The starting design is a nanobody (VHH) that the modelling cannot place on its target with any confidence, so it has no contacts to describe. The target is gluconokinase from Alphaproteobacteria, possibly just one domain of it.

Target sequence: MDAIVVMGVAGCGKTSVGEELARRLGWQFLEGDGFHPPENIAKMSAGIPLQDEDRWGWLDTIAAHIVLAKEAKAPVVVSCSG

Starting nanobody: QVQLQESGGGLVQAGSSLRLACAATGSSISYYTLGWYRQAPGKQRGMVAIIGSNGYTYYADSVKGRFTISRDNAKNTVYLQMNSLKPEDTATYYCHALDERYDDRVVYAYHYWGQGTQVTVSS

In silico complex, binder last:
């Protein structure tokens, strides 16, 4: 069971690359930026940069979903902003 | 689209138990990954426990052995049984749902959050 994480800055095409990779592999695709809590989304919408402290919960959530996918034998491509 | 409503929070003594419930409306949770998250004042919202549509669970280290997540798809509800509560468990607890379903193309997953329920554990 495998997971692939596609990382890059916003607007670099990581979502398009990740979606196409998932399609070619027959894997699920998850947009990792969608796991941000509402507080982070509010900051980003207001133009306030995230601090490292804002990201640890987000990264833990992504990791937990990767573990769930591994245990379900349902491999996944995850895209996220680095 | 799903709406989530948490219940079961309150003020309890350390060592006590609580059971949180999150009732979903608008859509069946059968194909959702469900979770409980918590946020103490001045802290980031963090994962507590998640449960996949297949029933597999994952827990934060700080709650392993004390908390149990479960789902009842017939009642469209996810639960968090919290035993041996400690003051450090004090937080607002939020329910979260992620739709796992896909259409004929690669599908962007939708995230849904509840409004939160307060749990306060006094020493």
């Amino acid at each position: 069971m495998d997971a692939i994480v596609v990382m890059g800055v916003a607007g670099c095409g990581k979502t398009s690359v990740g979606e196409e990779l998932a399609r070619r592999l027959g894997w699920q695709f998850l947009e990792g930026d969608g796991f941000h809590p509402p507080e982070n989304i509010a900051k980003m919408s207001a133009g306030i940069p995230l601090q490292d402290e804002d990201r640890w919960g987000w990264l833990d959530t992504i990791a937990a979903h990767i573990v769930l996918a591994k245990e379900a034998k349902a491999p996944v491509v995850v895209s996220c902003s680095g | 689209q799903v709406q989530l409503q948490e219940s079961g929070g309150g003020l309890v003594q350390a060592g006590s138990s609580l059971r949180l419930a999150c009732a979903a409306t608008g859509s069946s949770i059968s194909y959702y990954t469900l979770g409980w998250y918590r946020q103490a004042p001045g802290k980031q919202r963090g994962m507590v426990a998640i449960i996949g549509s297949n029933g597999y669970t994952y827990y934060a280290d700080s709650v392993k052995g004390r908390f149990t997540i479960s789902r009842d798809n017939a009642k469209n509800t996810v639960y968090l049984q919290m035993n041996s509560l400690k003051p450090e468990d004090t937080a607002t607890y939020y329910c979260h749902a992620l739709d796992e379903r896909y259409d004929d193309r690669v599908v962007y997953a939708y995230h849904y959050w509840g409004q939160g329920t307060q749990v306060t554990v006094s020493s």

All structures and outcomes here are model-based predictions, and none has been tested experimentally. Numbering is sequential along each chain, with no antibody numbering scheme. Every substitution is in the binder and is compared with the working design, the best so far.

## Trial 1: Y31D, G52A, Y56E, H111S

We begin with Y31D in CDR1, G52A and Y56E in CDR2, and H111S in CDR3. Together they presumably make an inferior binder, and the start remains the working design. The variant also lacks a reliable pose, so no contact explains the loss.

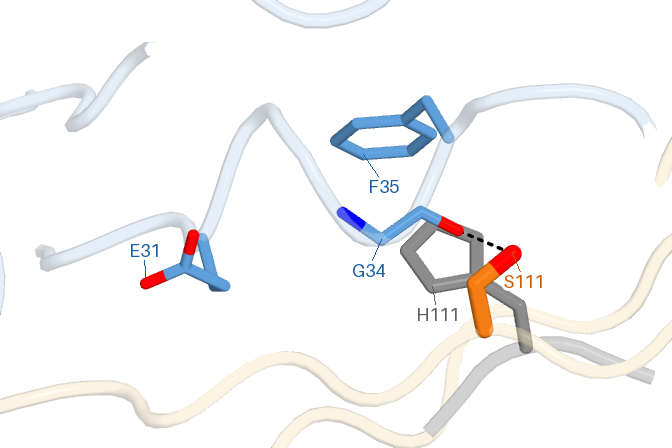
H111S near target E31, G34 and F35, with the old side chain gray, the new one orange and target residues blue. In every panel, a dashed line is a polar contact in that particular model; only those that persist from model to model count as bonds in the text.

## Trial 2: Y102F

Y102F removes a hydroxyl from a CDR3 residue with no known partners. Afterwards, the binder is predicted to hold the target about as tightly as before. Its placement stays uncertain, and the hydroxyl seems to matter little. We keep tyrosine.

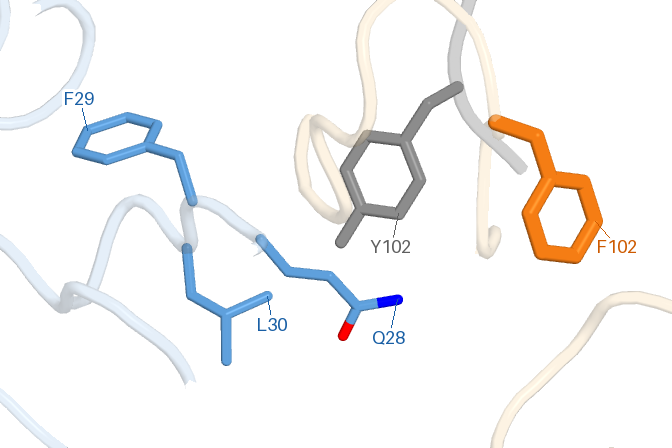
Y102F with target Q28, F29 and L30.

## Trial 3: H111D

H111D replaces a CDR3 histidine, also without known partners, with a short acidic side chain. In the model it appears to impair binding, and it is dropped. There is still no dependable pose to show why.

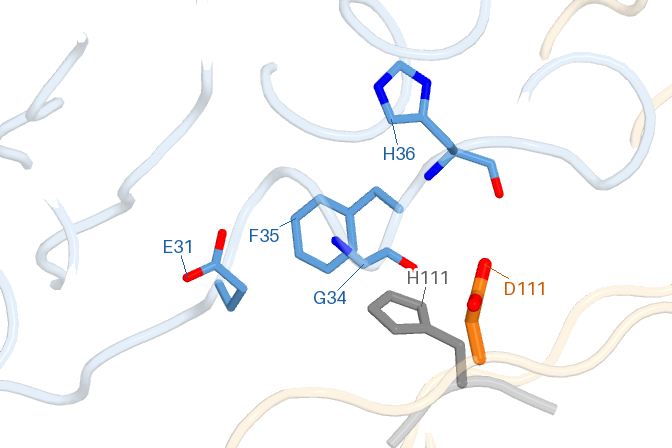
H111D with target E31, G34, F35 and H36.

## Trial 4: Y102P

Y102P puts proline in place of the same CDR3 tyrosine as in trial 2. This strengthens predicted binding and gives a new working design, now with a definable pose. P102 itself makes no consistent target contact. Proline restricts the backbone, so it may favor a loop shape that lets other residues dock.

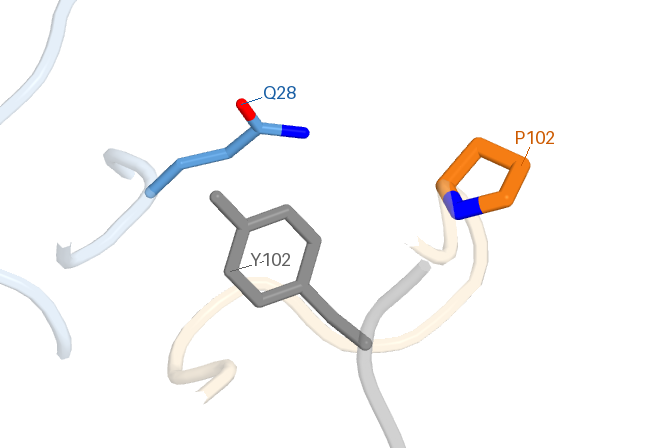
Y102P with target Q28, the old binder laid onto the new pose.

## Trial 5: Y56K

Y56 in CDR2 rests against the target's helical E71 and A72. Swapped into the working design, Y56K impairs predicted binding and is set aside. The pose becomes uncertain again. Lysine might seem a natural partner for E71, but at this stage the interface may depend on the ring's broad packing surface.

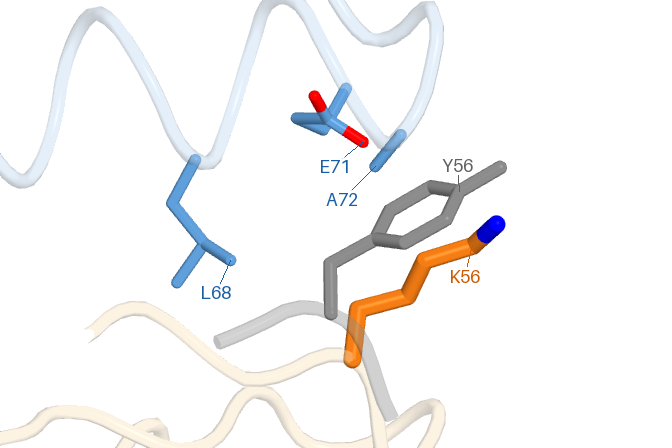
Y56K with target L68, E71 and A72.

## Trial 6: E100R

E100R reverses the charge of a CDR3 residue that only grazes target Q28. It presumably leaves the binder inferior to the working design, which stands. The variant cannot be placed reliably, and so faint an original contact does not explain why.

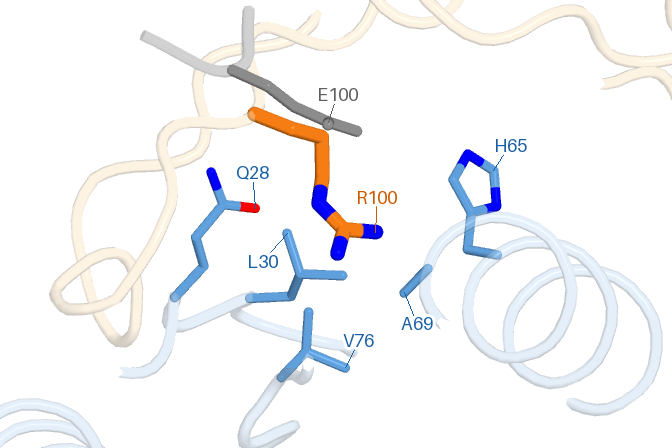
E100R, laid onto the earlier design's pose, with target Q28, L30, H65, A69 and V76.

## Trial 7: E100L, H111Q

E100L is paired with H111Q, also in CDR3. E100 skims target Q28, while H111 lies against target G34 and F35 and hydrogen-bonds to the G34 backbone. After these substitutions, the binder is expected to hold on more loosely, and neither is kept. No clear pose remains. Disturbing the histidine's contacts could be responsible, but the two effects cannot be separated.

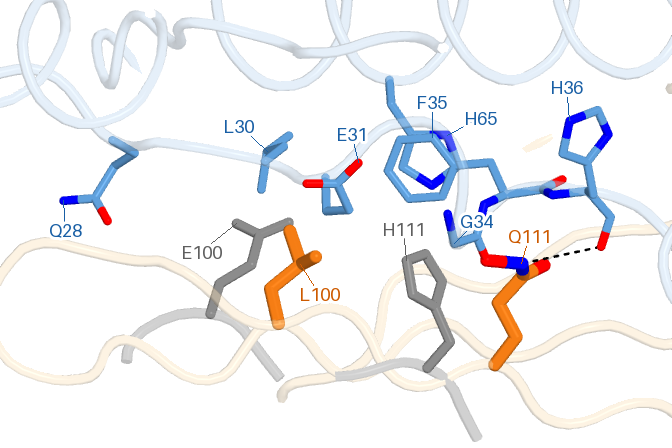
H111Q and E100L with target Q28, L30, E31, G34, F35, H36 and H65.

## Trial 8: G52M, E100L, V107I

G52M in CDR2 accompanies E100L and V107I in CDR3. The original residues lightly touch target L68, Q28 and F29, respectively. As modelled, the set appears to impair binding, so the working design stays. The pose is lost, perhaps because methionine needs room that glycine does not, though nothing isolates that effect.

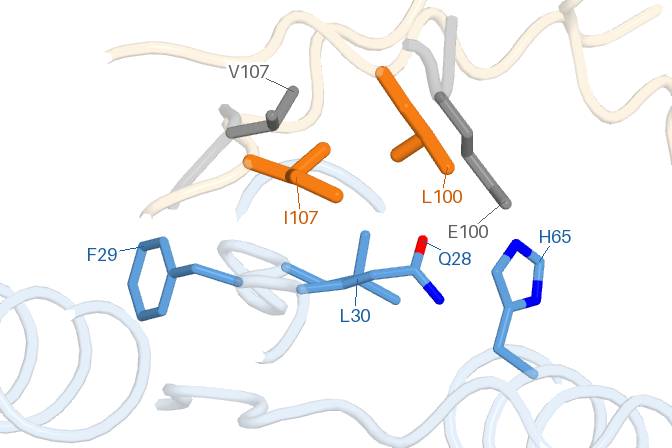
V107I and E100L with target Q28, F29, L30 and H65.

## Trial 9: V107I

V107I now comes alone, enlarging the residue that brushes target F29. It leaves predicted binding about as is and is not adopted. Isoleucine reaches F29 no better, although a backbone hydrogen bond appears between binder E100 and target Q28. This suggests that the loss in trial 8 involves the other two substitutions.

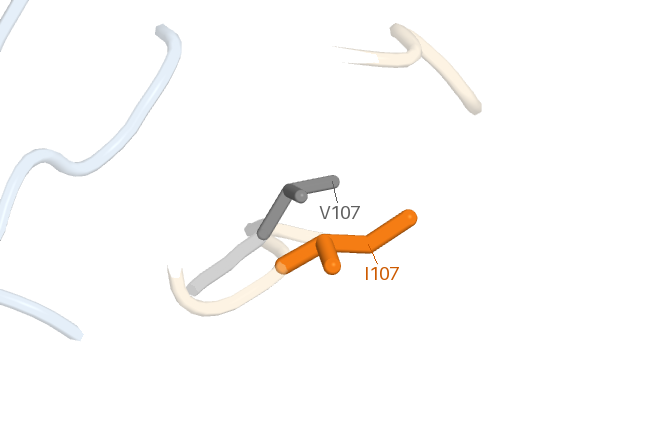
V107I, with no target residue close enough to be drawn.

## Trial 10: N54Q, Y58I, E100L, V107G

N54Q and Y58I in CDR2 join E100L and V107G in CDR3. Y58 packs against target A64 and V67, while N54, E100 and V107 just reach target A72, Q28 and F29, respectively. Swapped in together, they boost predicted binding, and all four enter the working design.

Q54 now rests on A72, I58 adds L68 to its partners, and L100 nestles against Q28, A69 and V76. G107 forms a backbone-to-backbone hydrogen bond with F29, and binder R101 a backbone hydrogen bond to Q28. Elsewhere, binder R45 shifts from target P38 to P37, and binder L98 from target F35 to L30.

Aliphatic side chains plausibly suit the largely nonpolar helix face, while glycine may let CDR3 approach the target's strand. No single substitution can take the credit, and E100L has already appeared in two losing combinations.

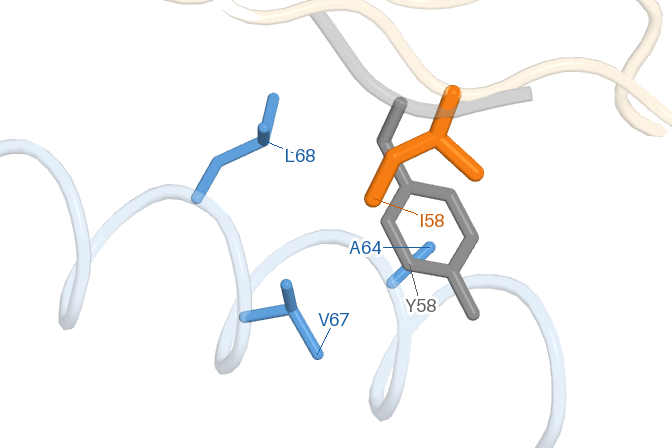
Y58I with target A64, V67 and L68.

## Trial 11: I50L, G52Y, Y56H, Y108F

I50L, G52Y and Y56H alter CDR2, and Y108F alters CDR3. On the target helix, I50 contacts A64, H65 and L68, G52 grazes L68, and Y56 now covers L68 and E71. Y108 lies on target F29. The combination presumably makes a far inferior binder and is discarded. No convincing pose survives. Crowding around L68, where three of the substitutions converge, is one possible cause.

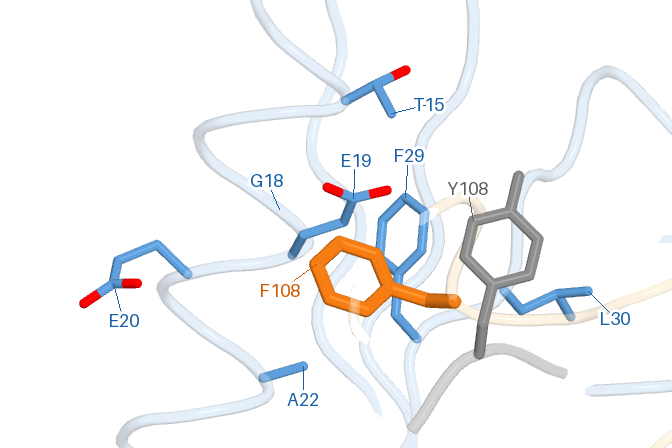
Y108F, laid onto the earlier design's pose, with target T15, G18, E19, E20, A22, F29 and L30.

## Trial 12: Y56K, R105T, H111Q

Y56K and H111Q return, alongside R105T in CDR3. Y56 packs on target L68 and E71, and R105 skims target G26, W27 and Q28. H111 now sits against target L30, G34 and F35, hydrogen-bonding to the E31 backbone. After all three, the binder is predicted to hold on more tightly, and this becomes the working design.

K56 keeps the tyrosine's partners and adds V67, and Q111 preserves the histidine's contacts. T105 packs against Q28 and pairs with it backbone to backbone, fitting threonine's preference for extended strands. Y56K lost on its own earlier, so either the remodelled interface now accommodates it or its companions outweigh its cost.

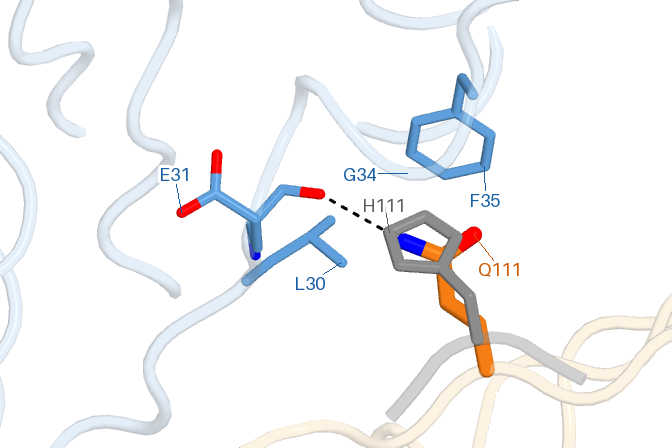
H111Q with target L30, E31, G34 and F35.

## Trial 13: T33L, P102F, V106D

T33L in CDR1 comes with P102F and V106D in CDR3. T33 lightly touches target H65 and L68, P102 brushes target A72, K73 and A74, and V106 rests on target G26. The modelled trio appears to impair binding and is not kept.

L33 packs against H65 and L68, F102 moves to W27 and Q28, and D106 has no lasting partner. Binder K56 gains a hydrogen bond to E71, and L100 and T105 to Q28. However, L100 loses its packing on Q28 and V76, and binder D103 its backbone pairing with K73. Removing proline may rearrange the loop at a cost the new bonds do not repay.

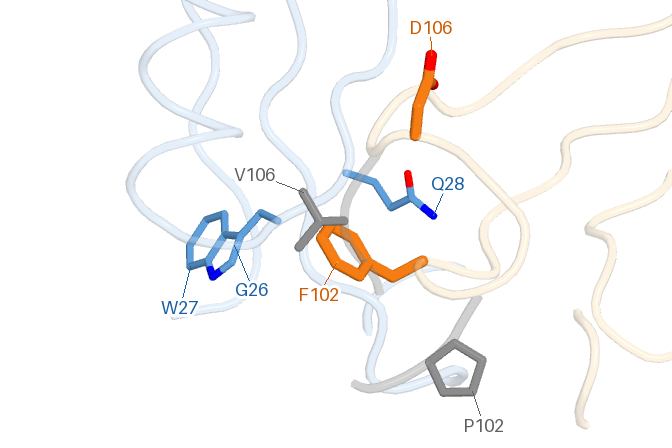
P102F and V106D with target G26, W27 and Q28, the old binder laid onto the new pose.

## Trial 14: T33S, G52R, D103G

T33S, G52R and D103G span all three CDRs. T33 grazes target H65 and L68, G52 grazes L68, and D103 pairs its backbone with that of target K73. Together they greatly weaken predicted binding and are rejected. The binder no longer has a settled position. Arginine may crowd the helix, or glycine may loosen CDR3, but neither is tested alone.

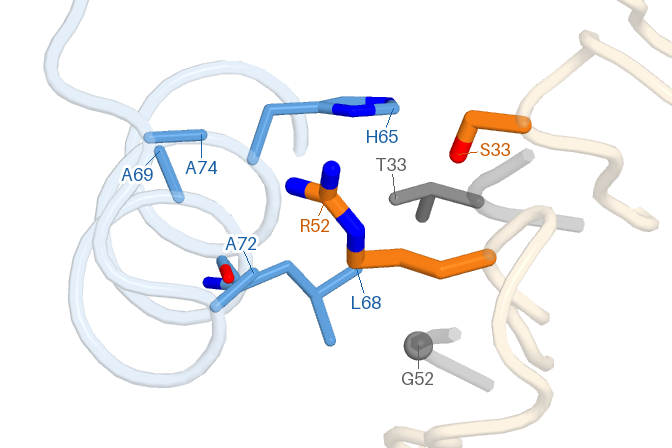
G52R and T33S with target H65, L68, A69, A72 and A74.

## Trial 15: D104S

D104 in CDR3 makes only glancing contact with target G26. Swapped into the working design, D104S does not appreciably alter predicted binding, and aspartate stays. Serine touches G26 just as lightly, suggesting that the charge contributes little.

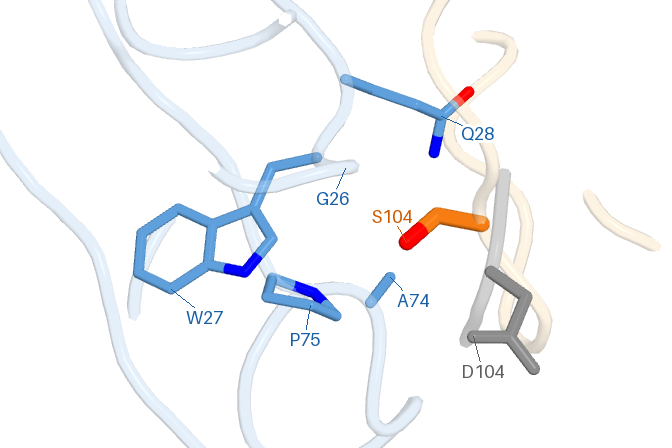
D104S with target G26, W27, Q28, A74 and P75.

## Trial 16: T33I, S53G

T33I in CDR1 is combined with S53G in CDR2. T33 just reaches target H65 and L68, and S53 skims target A72. The pair presumably makes a superior binder, and both are carried forward.

I33 packs against H65 and L68, G53 has no stable contact, and binder P102 settles onto A72. Isoleucine may fill the space beside the helix better than threonine. Leucine makes the same contacts in the losing trial 13, however, so that packing alone does not guarantee a gain.

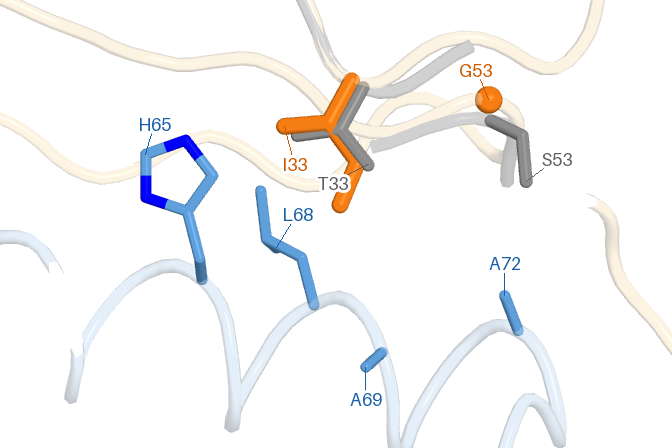
T33I and S53G with target H65, L68, A69 and A72.

## What the predictions favor

The overall best design comes from trial 16 and carries T33I, S53G, N54Q, Y56K, Y58I, E100L, Y102P, R105T, V107G and H111Q. Its predicted binding is far better than the start's, though confidence in its interface is only moderate.

Final nanobody: QVQLQESGGGLVQAGSSLRLACAATGSSISYYILGWYRQAPGKQRGMVAIIGGQGKTIYADSVKGRFTISRDNAKNTVYLQMNSLKPEDTATYYCHALDLRPDDTVGYAYQYWGQGTQVTVSS

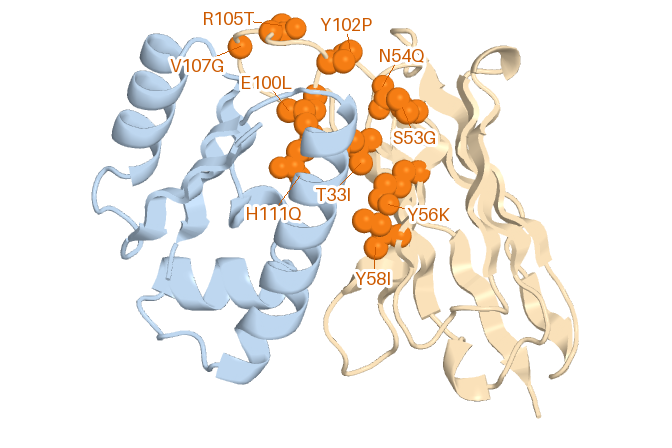
The final complex, with the target pale blue, the binder pale orange and side chains that differ from the start as orange spheres.

The predictions favor nonpolar side chains against the target helix from T61 to A72. Binder I33, I50 and I58 surround L68, joined by K56, while framework Y37 and M47 cover T61 and A64. Binder L100 bridges this helix and the strand residues Q28 and V76.

They also favor a CDR3 that binds through its backbone. Binder R101 and T105 hydrogen-bond to target Q28, G107 and A109 to F29, and D103 and D104 to the A72–K73 stretch. Proline at 102, the only substitution to improve predicted binding on its own, probably supports this shape. Binder L98 and Y108 add packing on target L30 and F29.

At binder position 111, histidine or glutamine can both pack near target F35 and hydrogen-bond to the backbone nearby. Polar framework residues Q39, Q44 and R45 add hydrogen bonds to target E39, N40 and the H36 backbone, respectively.

The predictions argue against arginine at binder position 100 and aspartate at 111, each unfavorable alone in the early designs. More tentatively, they discourage giving up proline at 102 or replacing G52, since every variant with a side chain at 52 loses, though always in combination with other substitutions.